Shaping a helical minibinder against a lipoyl-binding domain-containing protein

A tyrosine, approached by both helices of the binder, marks one end of a broad site on a lipoyl-binding domain-containing protein from unclassified Deltaproteobacteria. The rest of the site is mostly strand, with aliphatic side chains in the middle and charged ones at the margins. All structures and effects described here are computational predictions, judged at the binding interface rather than measured.

The target sequence, possibly one domain of the protein, is: MKHTYHIMGKSPRKIEVEQVGAGPMQSGDFRLTLDGAEERCSATWTANRVKLVIGHRVHDCYVDHVEGSYTVHIDGRRIPVDLLSDSQLRRRNATGADTSDGSPLVTSPMIGKVVEVHVSIGDTVKVGDGLLVIEAMKMENEIVARRSGRIEAIRVEPGDKVEMGKPLIRFAESEG

The starting design, a 64-residue minibinder, is: MSRREMAMGVLMGMAIYYLIRRERAIREGKSEEELERLFEELVELMREFMEEFREEMRREERRQ

Co-folded model of the target and the binder:
Amino acid sequence: MKHTYHIMGKSPRKIEVEQVGAGPMQSGDFRLTLDGAEERCSATWTANRVKLVIGHRVHDCYVDHVEGSYTVHIDGRRIPVDLLSDSQLRRRNATGADTSDGSPLVTSPMIGKVVEVHVSIGDTVKVGDGLLVIEAMKMENEIVARRSGRIEAIRVEPGDKVEMGKPLIRFAESEG
Amino acid sequence: MSRREMAMGVLMGMAIYYLIRRERAIREGKSEEELERLFEELVELMREFMEEFREEMRREERRQ
């Protein structure tokens, strides 16, 4: 089994991955080719985590949804990859915490079908974070947080049909 | 494959790419400062990807 991954950015790169040894489900031995050079590794993985043995070292990598955003962990180092544009940051700073959109209820702005839910109950999100995706008129529309807060309830699942104004997600009220 | 799974897969690929480069750099005797630079490049790359990924999804929605 061979997979090719393209790393975009300033210098696009290609990683070719070929499984070269049979293992139990979610484990195996791999040949990795990067820049024409080959490396061997052993891997054990789940949907969001990989444990790699490269060069006689063990590496642990996983991606999770922490506080409503993606965070990458590599050998105990934490990389939050939540992004705010400069305009979103400037708007937040200019308005201050006291002027954020305070509504705890996220409703559907359109008629459609839920394709993905990007958050889980208990997650903390910031303004601009993606919450879920609704397909409408053959377009996927990302619903983003208009306030920061902790997700208290999720009223929809992938595959659900929604009408305009249907409650989708509720933020927790202030902790008392 | 969901968009969440796609994004997670790309981020994981970048992590693997970084680890390969780090292992090579160690074998080549690179300094600790050089190794740290590789990590900083990874962080920047991941953040650029997530910003572009979300923006591209919005653009695709508008073309339809």

The binder's first helix runs across the site from target Tyr70 to target Arg57 and Glu39, while its second lies along target Arg77 to Leu83. Every mutation is in the binder. Each variant is made from, and compared with, the best design so far, called the template.

The first variant changes Arg3 to Tyr, Tyr17 to Ile, Ile26 to Glu and Val43 to Trp, and its predicted affinity is much lower. No reliable pose emerges, so only the old contacts offer clues. In the template, Tyr17 covers target Ile7, Arg13, Ile15 and Leu34, a span isoleucine may not match, and tryptophan could crowd the spot where Val43 meets target Ile79.

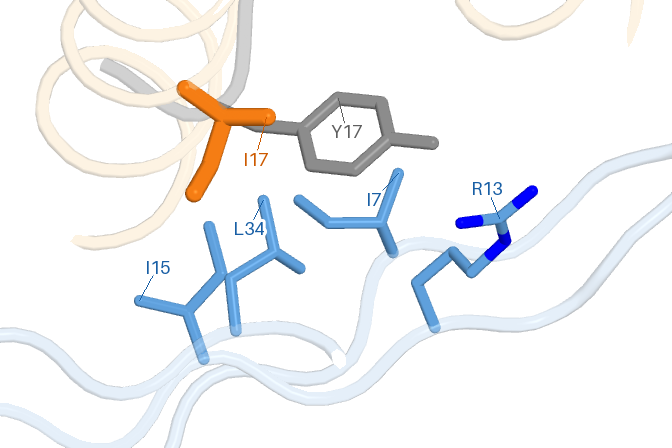
Tyr17 to Ile, laid onto the template's pose beside target Ile7, Arg13, Ile15 and Leu34, with the old side chain gray, the new one orange and the target's residues blue. Each close-up shows one of several predicted models, with close polar atoms joined by dashes; the text follows the consensus of the predictions, so the two can differ.

Mutating Arg24 to Asn, Phe39 to Val and Gln64 to Thr is predicted to weaken binding greatly. The complex cannot be placed with confidence. Arg24 normally hydrogen-bonds to the backbone of target Leu34, and Phe39 rests on target Arg77 and Ile79; both replacements are shorter and may fail to reach.

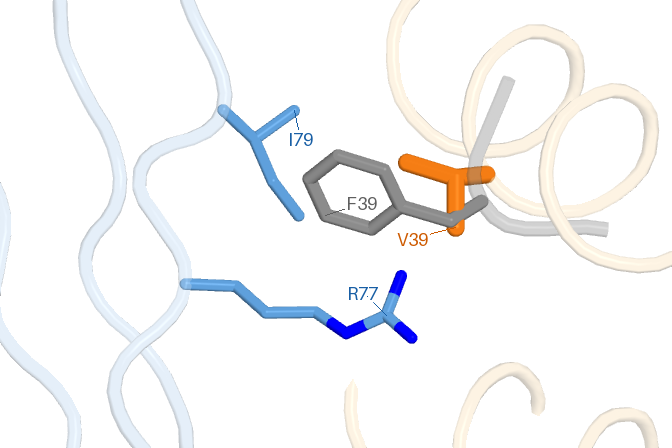
Phe39 to Val, with target Arg77 and Ile79.

Leu11 to Met, Met12 to Ile, Arg24 to Leu and Arg54 to Ser are together expected to hurt badly. Again the pose is uncertain. The template's Leu11 sits among target Val63, Tyr70, Val72 and Val81, and Met12 lies over target Val50, Cys61 and Tyr62. The new side chains remain hydrophobic, so shape may be at fault, though leucine also cannot make Arg24's hydrogen bond.

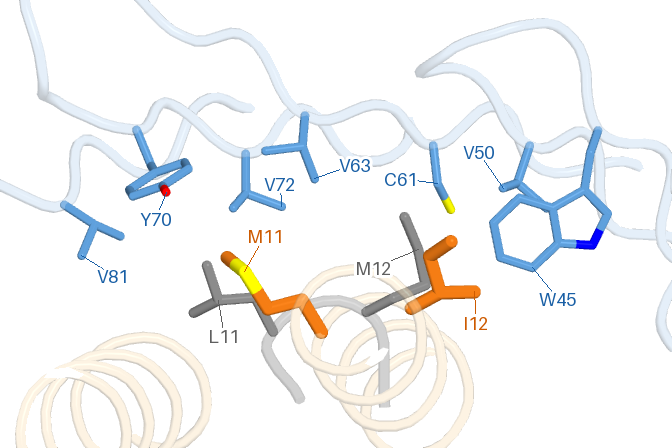
Met12 to Ile and Leu11 to Met, with target Val50, Cys61, Val63, Tyr70, Val72 and Val81.

With Arg3 to Leu, Glu23 to Arg and Val43 to Ala, predicted affinity is lower. Glu23 forms a salt bridge with target Arg57 and a hydrogen bond with target His59; arginine gives up both and pairs with target Glu39. The binder shifts, and its first helix loses some contact with target Asn48, His65 and Tyr70. Ala43 still touches target Ile79 and Leu3 stays clear, making the charge reversal the likeliest cause.

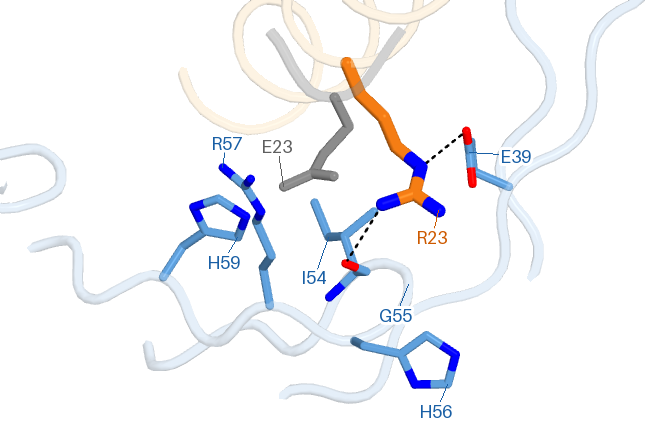
Glu23 to Arg, with target Glu39, Ile54, Arg57 and His59.

Combining Met8 to Glu, Gly13 to Tyr, Glu23 to Leu and Phe39 to Leu is predicted to weaken binding severely. No dependable structure results. Glutamate would put a charge where Met8 lies against target Asn48, Val63 and Tyr70, while Leu23 cannot pair with target Arg57. The effects of the new ring at 13 and the lost ring at 39 cannot be separated from these.

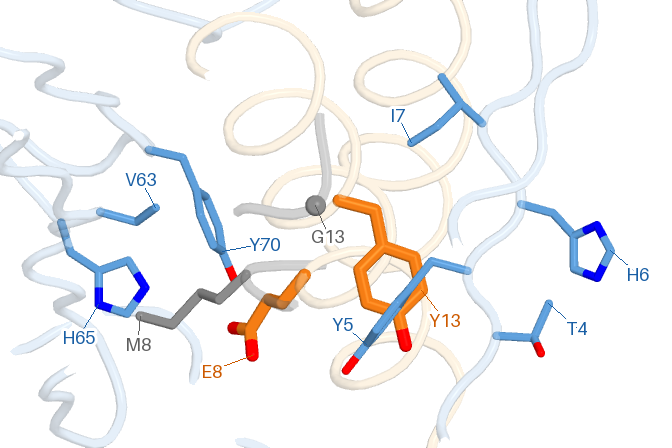
Met8 to Glu and Gly13 to Tyr, laid onto the template's pose near target Tyr5, Ile7, Val63 and Tyr70.

The next variant takes Arg4 to Ser, Arg47 to Leu, Glu51 to Arg and Arg58 to Glu, and predicted affinity is far lower. Its placement is unresolved. In the template, Arg4 leans on target His65 and Tyr70, Arg47 hydrogen-bonds to the backbone of target Pro80, and Glu51 touches target Leu83. Losing several supports at this end of the site may be too much.

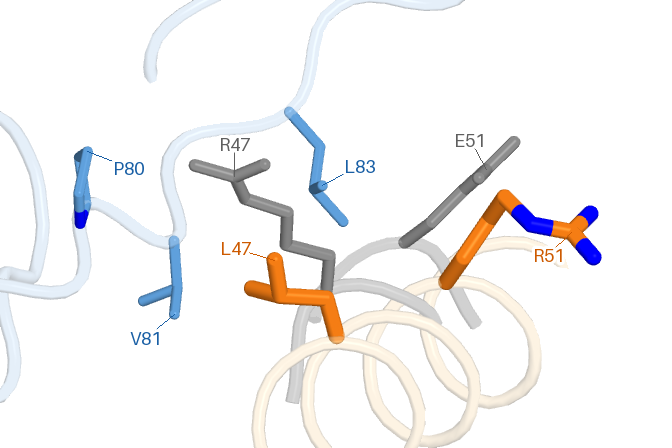
Arg47 to Leu and Glu51 to Arg, laid onto the template's pose beside target Pro80, Val81 and Leu83.

Ala15 to Gln, Arg27 to Met, Glu44 to Phe and Glu48 to Phe are expected to hurt considerably. The prediction settles on no clear arrangement. The new residues cannot form the salt bridges from Arg27 to target Glu39 and from Glu44 to target Lys10, and glutamine brings a polar group to where Ala15 meets target Ile74.

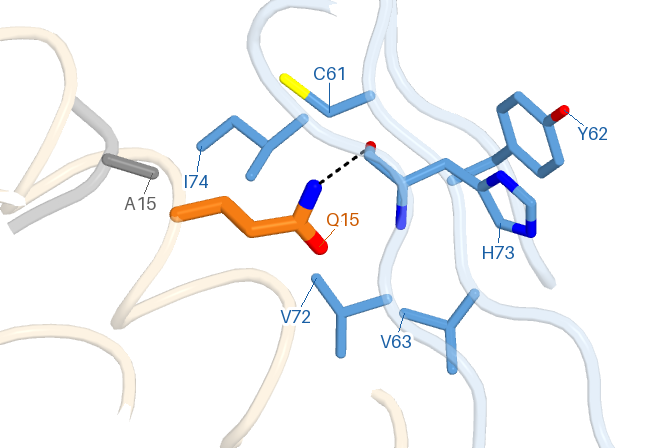
Ala15 to Gln, with target Cys61, Val72 and Ile74.

When Glu5 goes to Gln, Phe39 to Asp and Met46 to Leu, predicted affinity is again much lower. There is no trustworthy pose. Aspartate might seem a partner for target Arg77, but it removes the ring that covers both that residue and target Ile79. Branched leucine may also fit less well than flexible Met46 among target Val72, Ile79 and Val81.

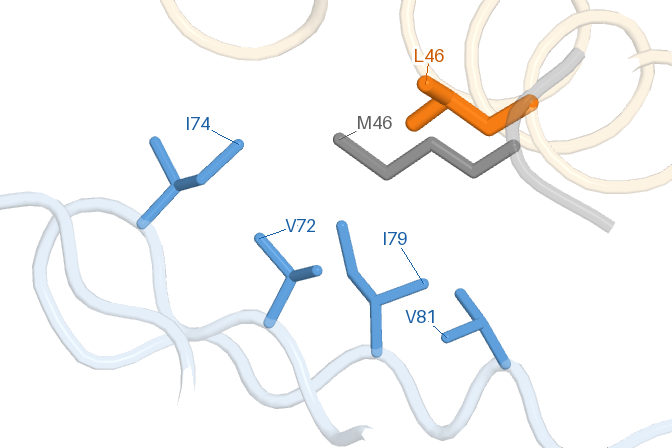
Met46 to Leu, laid onto the template's pose among target Val72, Ile74, Ile79 and Val81.

Changing Arg3 to Met, Met8 to Ile and Gly13 to Leu is predicted to strengthen binding. Gly13 has no steady contact, whereas leucine reaches target Tyr5, Ile7 and Ile15. Ile8 keeps the methionine's partners and Met3 stays away from the target, although Ala7 and Leu11 lose touch with target Tyr70. Covering an unused hydrophobic patch is the most plausible gain, and leucine should also favor the helix more than glycine. This variant becomes the template, carrying all three mutations forward.

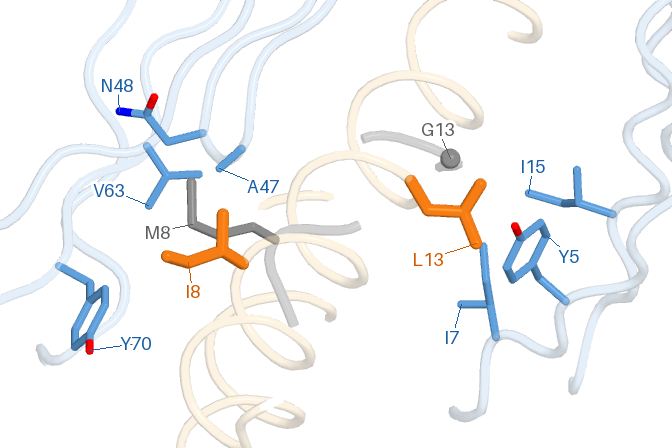
Met8 to Ile and Gly13 to Leu, with target Tyr5, Ile7, Ile15, Asn48, Val63 and Tyr70.

Ile8 to Tyr, Ile20 to Tyr and Val43 to Glu are predicted to weaken binding sharply. The binder finds no convincing position. Tyrosines may be too bulky where Ile8 meets target Val63 and Tyr70 and where Ile20 meets target Leu32 and Leu34, and Glu43 would set a charge against target Ile79.

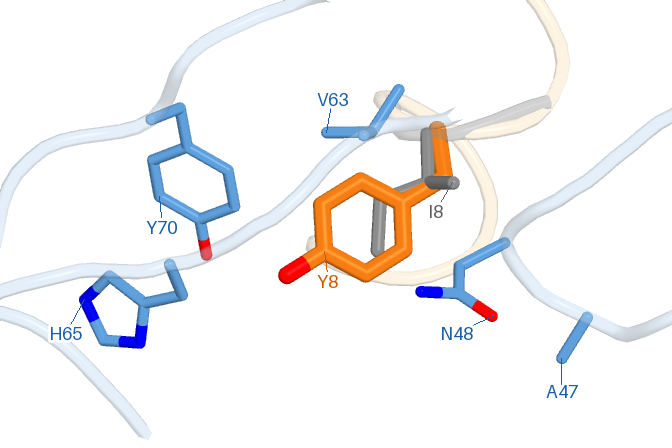
Ile8 to Tyr, laid onto the template's pose beside target Asn48, Val63, His65 and Tyr70.

A variant with Leu11 to Val, Leu13 to Arg, Ala15 to Gln and Arg47 to Lys has lower predicted affinity. Val11 only grazes target Val63 and Val72, Arg13 keeps target Tyr5 but loses target Ile7 and Ile15, and Lys47 drops the hydrogen bond to target Pro80. Gln15 is accommodated and adds contact with target Val72, so it need not abolish the pose by itself. Thinner hydrophobic packing probably contributes to the decline.

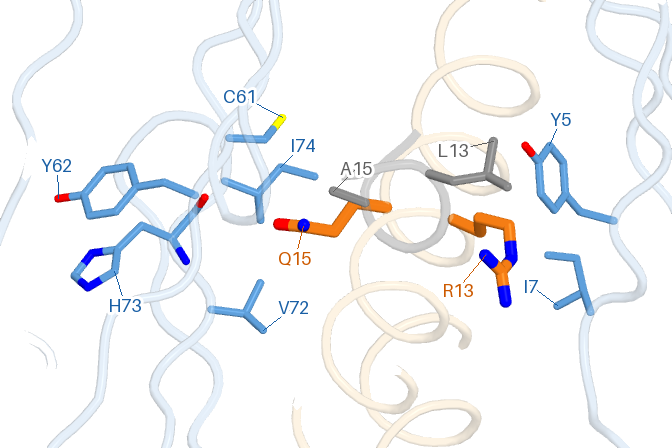
Ala15 to Gln and Leu13 to Arg, with target Tyr5, Ile7, Cys61, Val72 and Ile74.

Taking Glu5 to Lys, Ile20 to His, Glu23 to Ile and Arg27 to Thr is expected to hurt greatly. The complex is too uncertain to inspect. The neighboring salt bridges to target Arg57 and Glu39 both become impossible, and a polar ring replaces the isoleucine facing target Leu32 and Leu34, any of which could loosen this end of the helix.

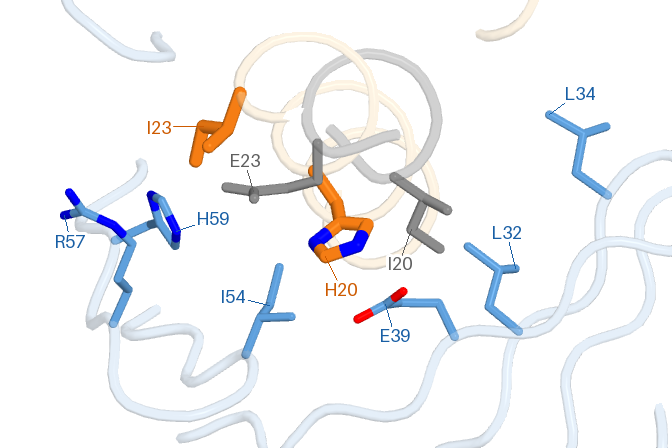
Ile20 to His and Glu23 to Ile, with target Leu32, Leu34, Glu39, Ile54, Arg57 and His59.

For Met14 to Ala, Arg24 to Asn, Leu42 to Val and Val43 to Trp, predicted affinity is far lower. No firm pose is found. The template's Met14 touches target Ile7, and its Arg24 bonds to the backbone of target Leu34 and Ala37, contacts that shorter residues would probably lose. Asn24 and Trp43 each appear in an earlier unfavorable variant, but neither is tested alone.

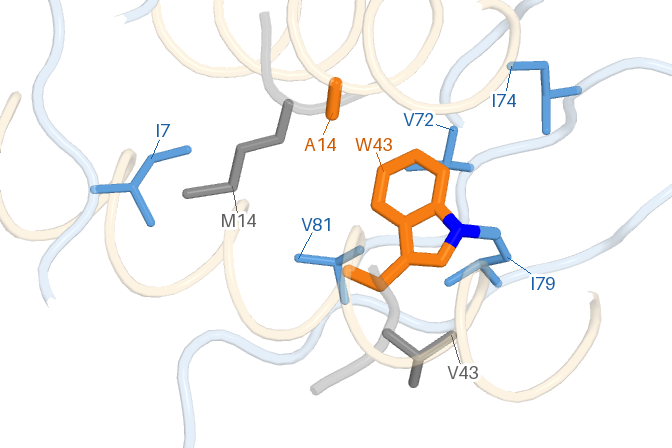
Val43 to Trp and Met14 to Ala, with target Ile7, Val72, Ile74, Ile79 and Val81.

With Val10 to Gly, Leu19 to Val, Ile20 to Val and Glu61 to Ala, predicted affinity is higher. Val19 keeps target His59 but leaves target Ile74, and Val20 keeps target Leu34 while trading target Leu32 for Glu39. Positions 10 and 61 make no steady contact before or after. Met12 gains target Val50, Cys61 and Tyr62, although the second helix loses some contact with target Ile7 and Val81. The smaller side chains may let the first helix settle differently, but the contacts do not clearly explain the gain. All four mutations pass into the new template.

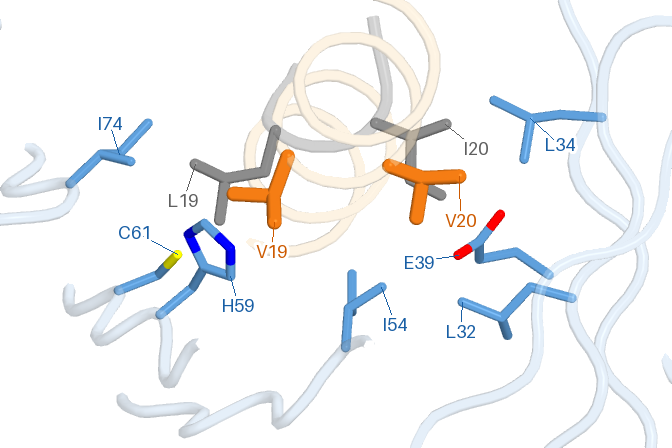
Leu19 to Val and Ile20 to Val, with target Leu32, Leu34, Glu39, His59 and Ile74.

Tyr17 to His, Arg27 to Lys and Met46 to Gln are predicted to weaken binding greatly. His17 exchanges target Ile7 for Ile15 and hydrogen-bonds to target Asp35, and Lys27 preserves the salt bridge to target Glu39. Gln46 trades target Ile79 for Val81, while Arg24 loses its hold on target Leu34. With so much contact retained, the large loss may reflect the cost of burying polar groups against hydrophobic surface.

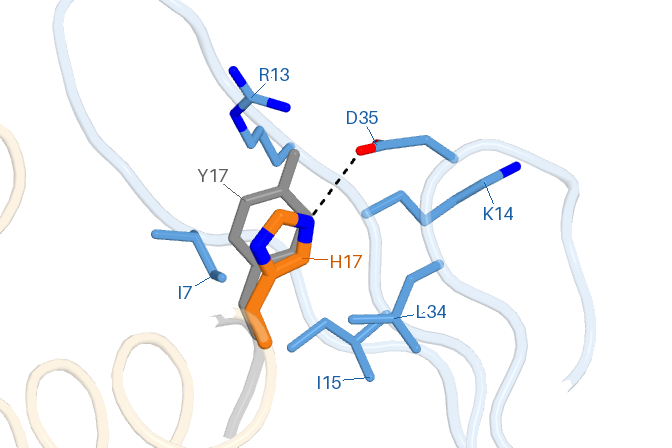
Tyr17 to His, with target Ile7, Arg13, Ile15, Leu34 and Asp35.

Mutating Glu5 to Lys, Ile16 to Leu, Glu23 to Thr and Glu44 to Asp is expected to hurt. Thr23 merely brushes target Ile54 and His59, without the glutamate's salt bridge or hydrogen bond. Leu16 keeps target Leu52 but moves from target Val50 toward Ile15 and Leu32, and neither Lys5 nor Asp44 holds a steady contact. The lost polar interactions are the likeliest explanation, as every variant replacing Glu23 fares worse.

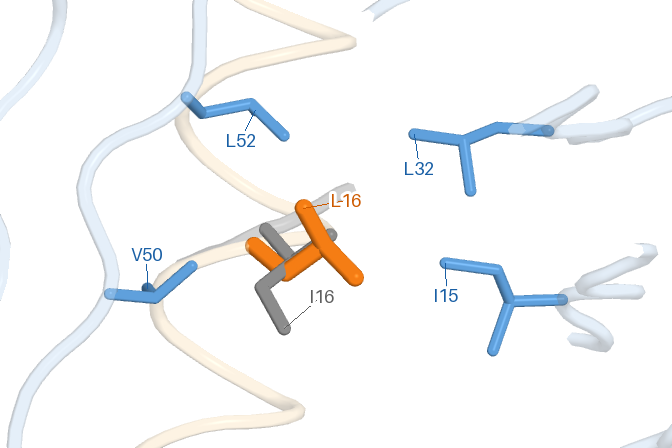
Ile16 to Leu, with target Ile15, Leu32, Val50 and Leu52.

The best design overall carries Met3, Ile8, Gly10, Leu13, Val19, Val20 and Ala61. Its modelled interface is confident, and its predicted affinity is much higher than that of the starting design.

Its sequence is: MSMREMAIGGLMLMAIYYVVRRERAIREGKSEEELERLFEELVELMREFMEEFREEMRREARRQ

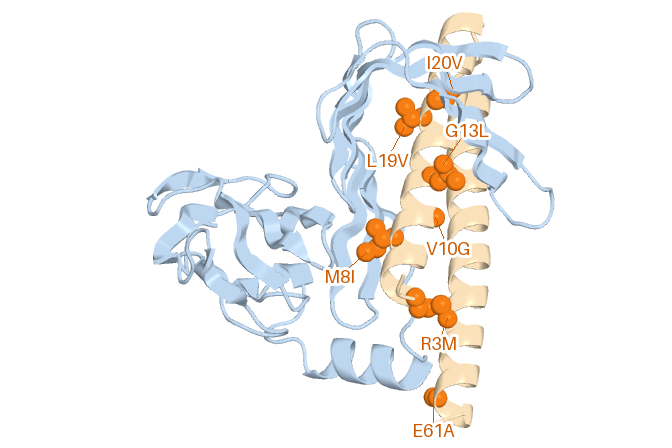
The final complex, with the target pale blue, the binder pale orange and the side chains that differ from the start as orange spheres.

The predictions favor a continuous hydrophobic face on the binder, though no mutation is tested in isolation. Ile8, Leu11 and Met12 cover the surface around target Val63, Ile16 meets target Val50 and Leu52, and Leu13 and Tyr17 take up the patch around target Ile7. Small aliphatic residues suit positions 15, 19 and 20. On the second helix, aromatic Phe39, compact Val43 and flexible Met46 surround target Ile79, with Met50 against target Tyr70.

At the margins, the predictions favor glutamate at binder position 23 for target Arg57 and His59, a positive charge at 27 for target Glu39, and arginines at 24 and 47 to reach the target's backbone. They argue against removing these polar contacts, placing large rings at positions 8, 20 or 43, and bringing charged or polar groups into the hydrophobic face.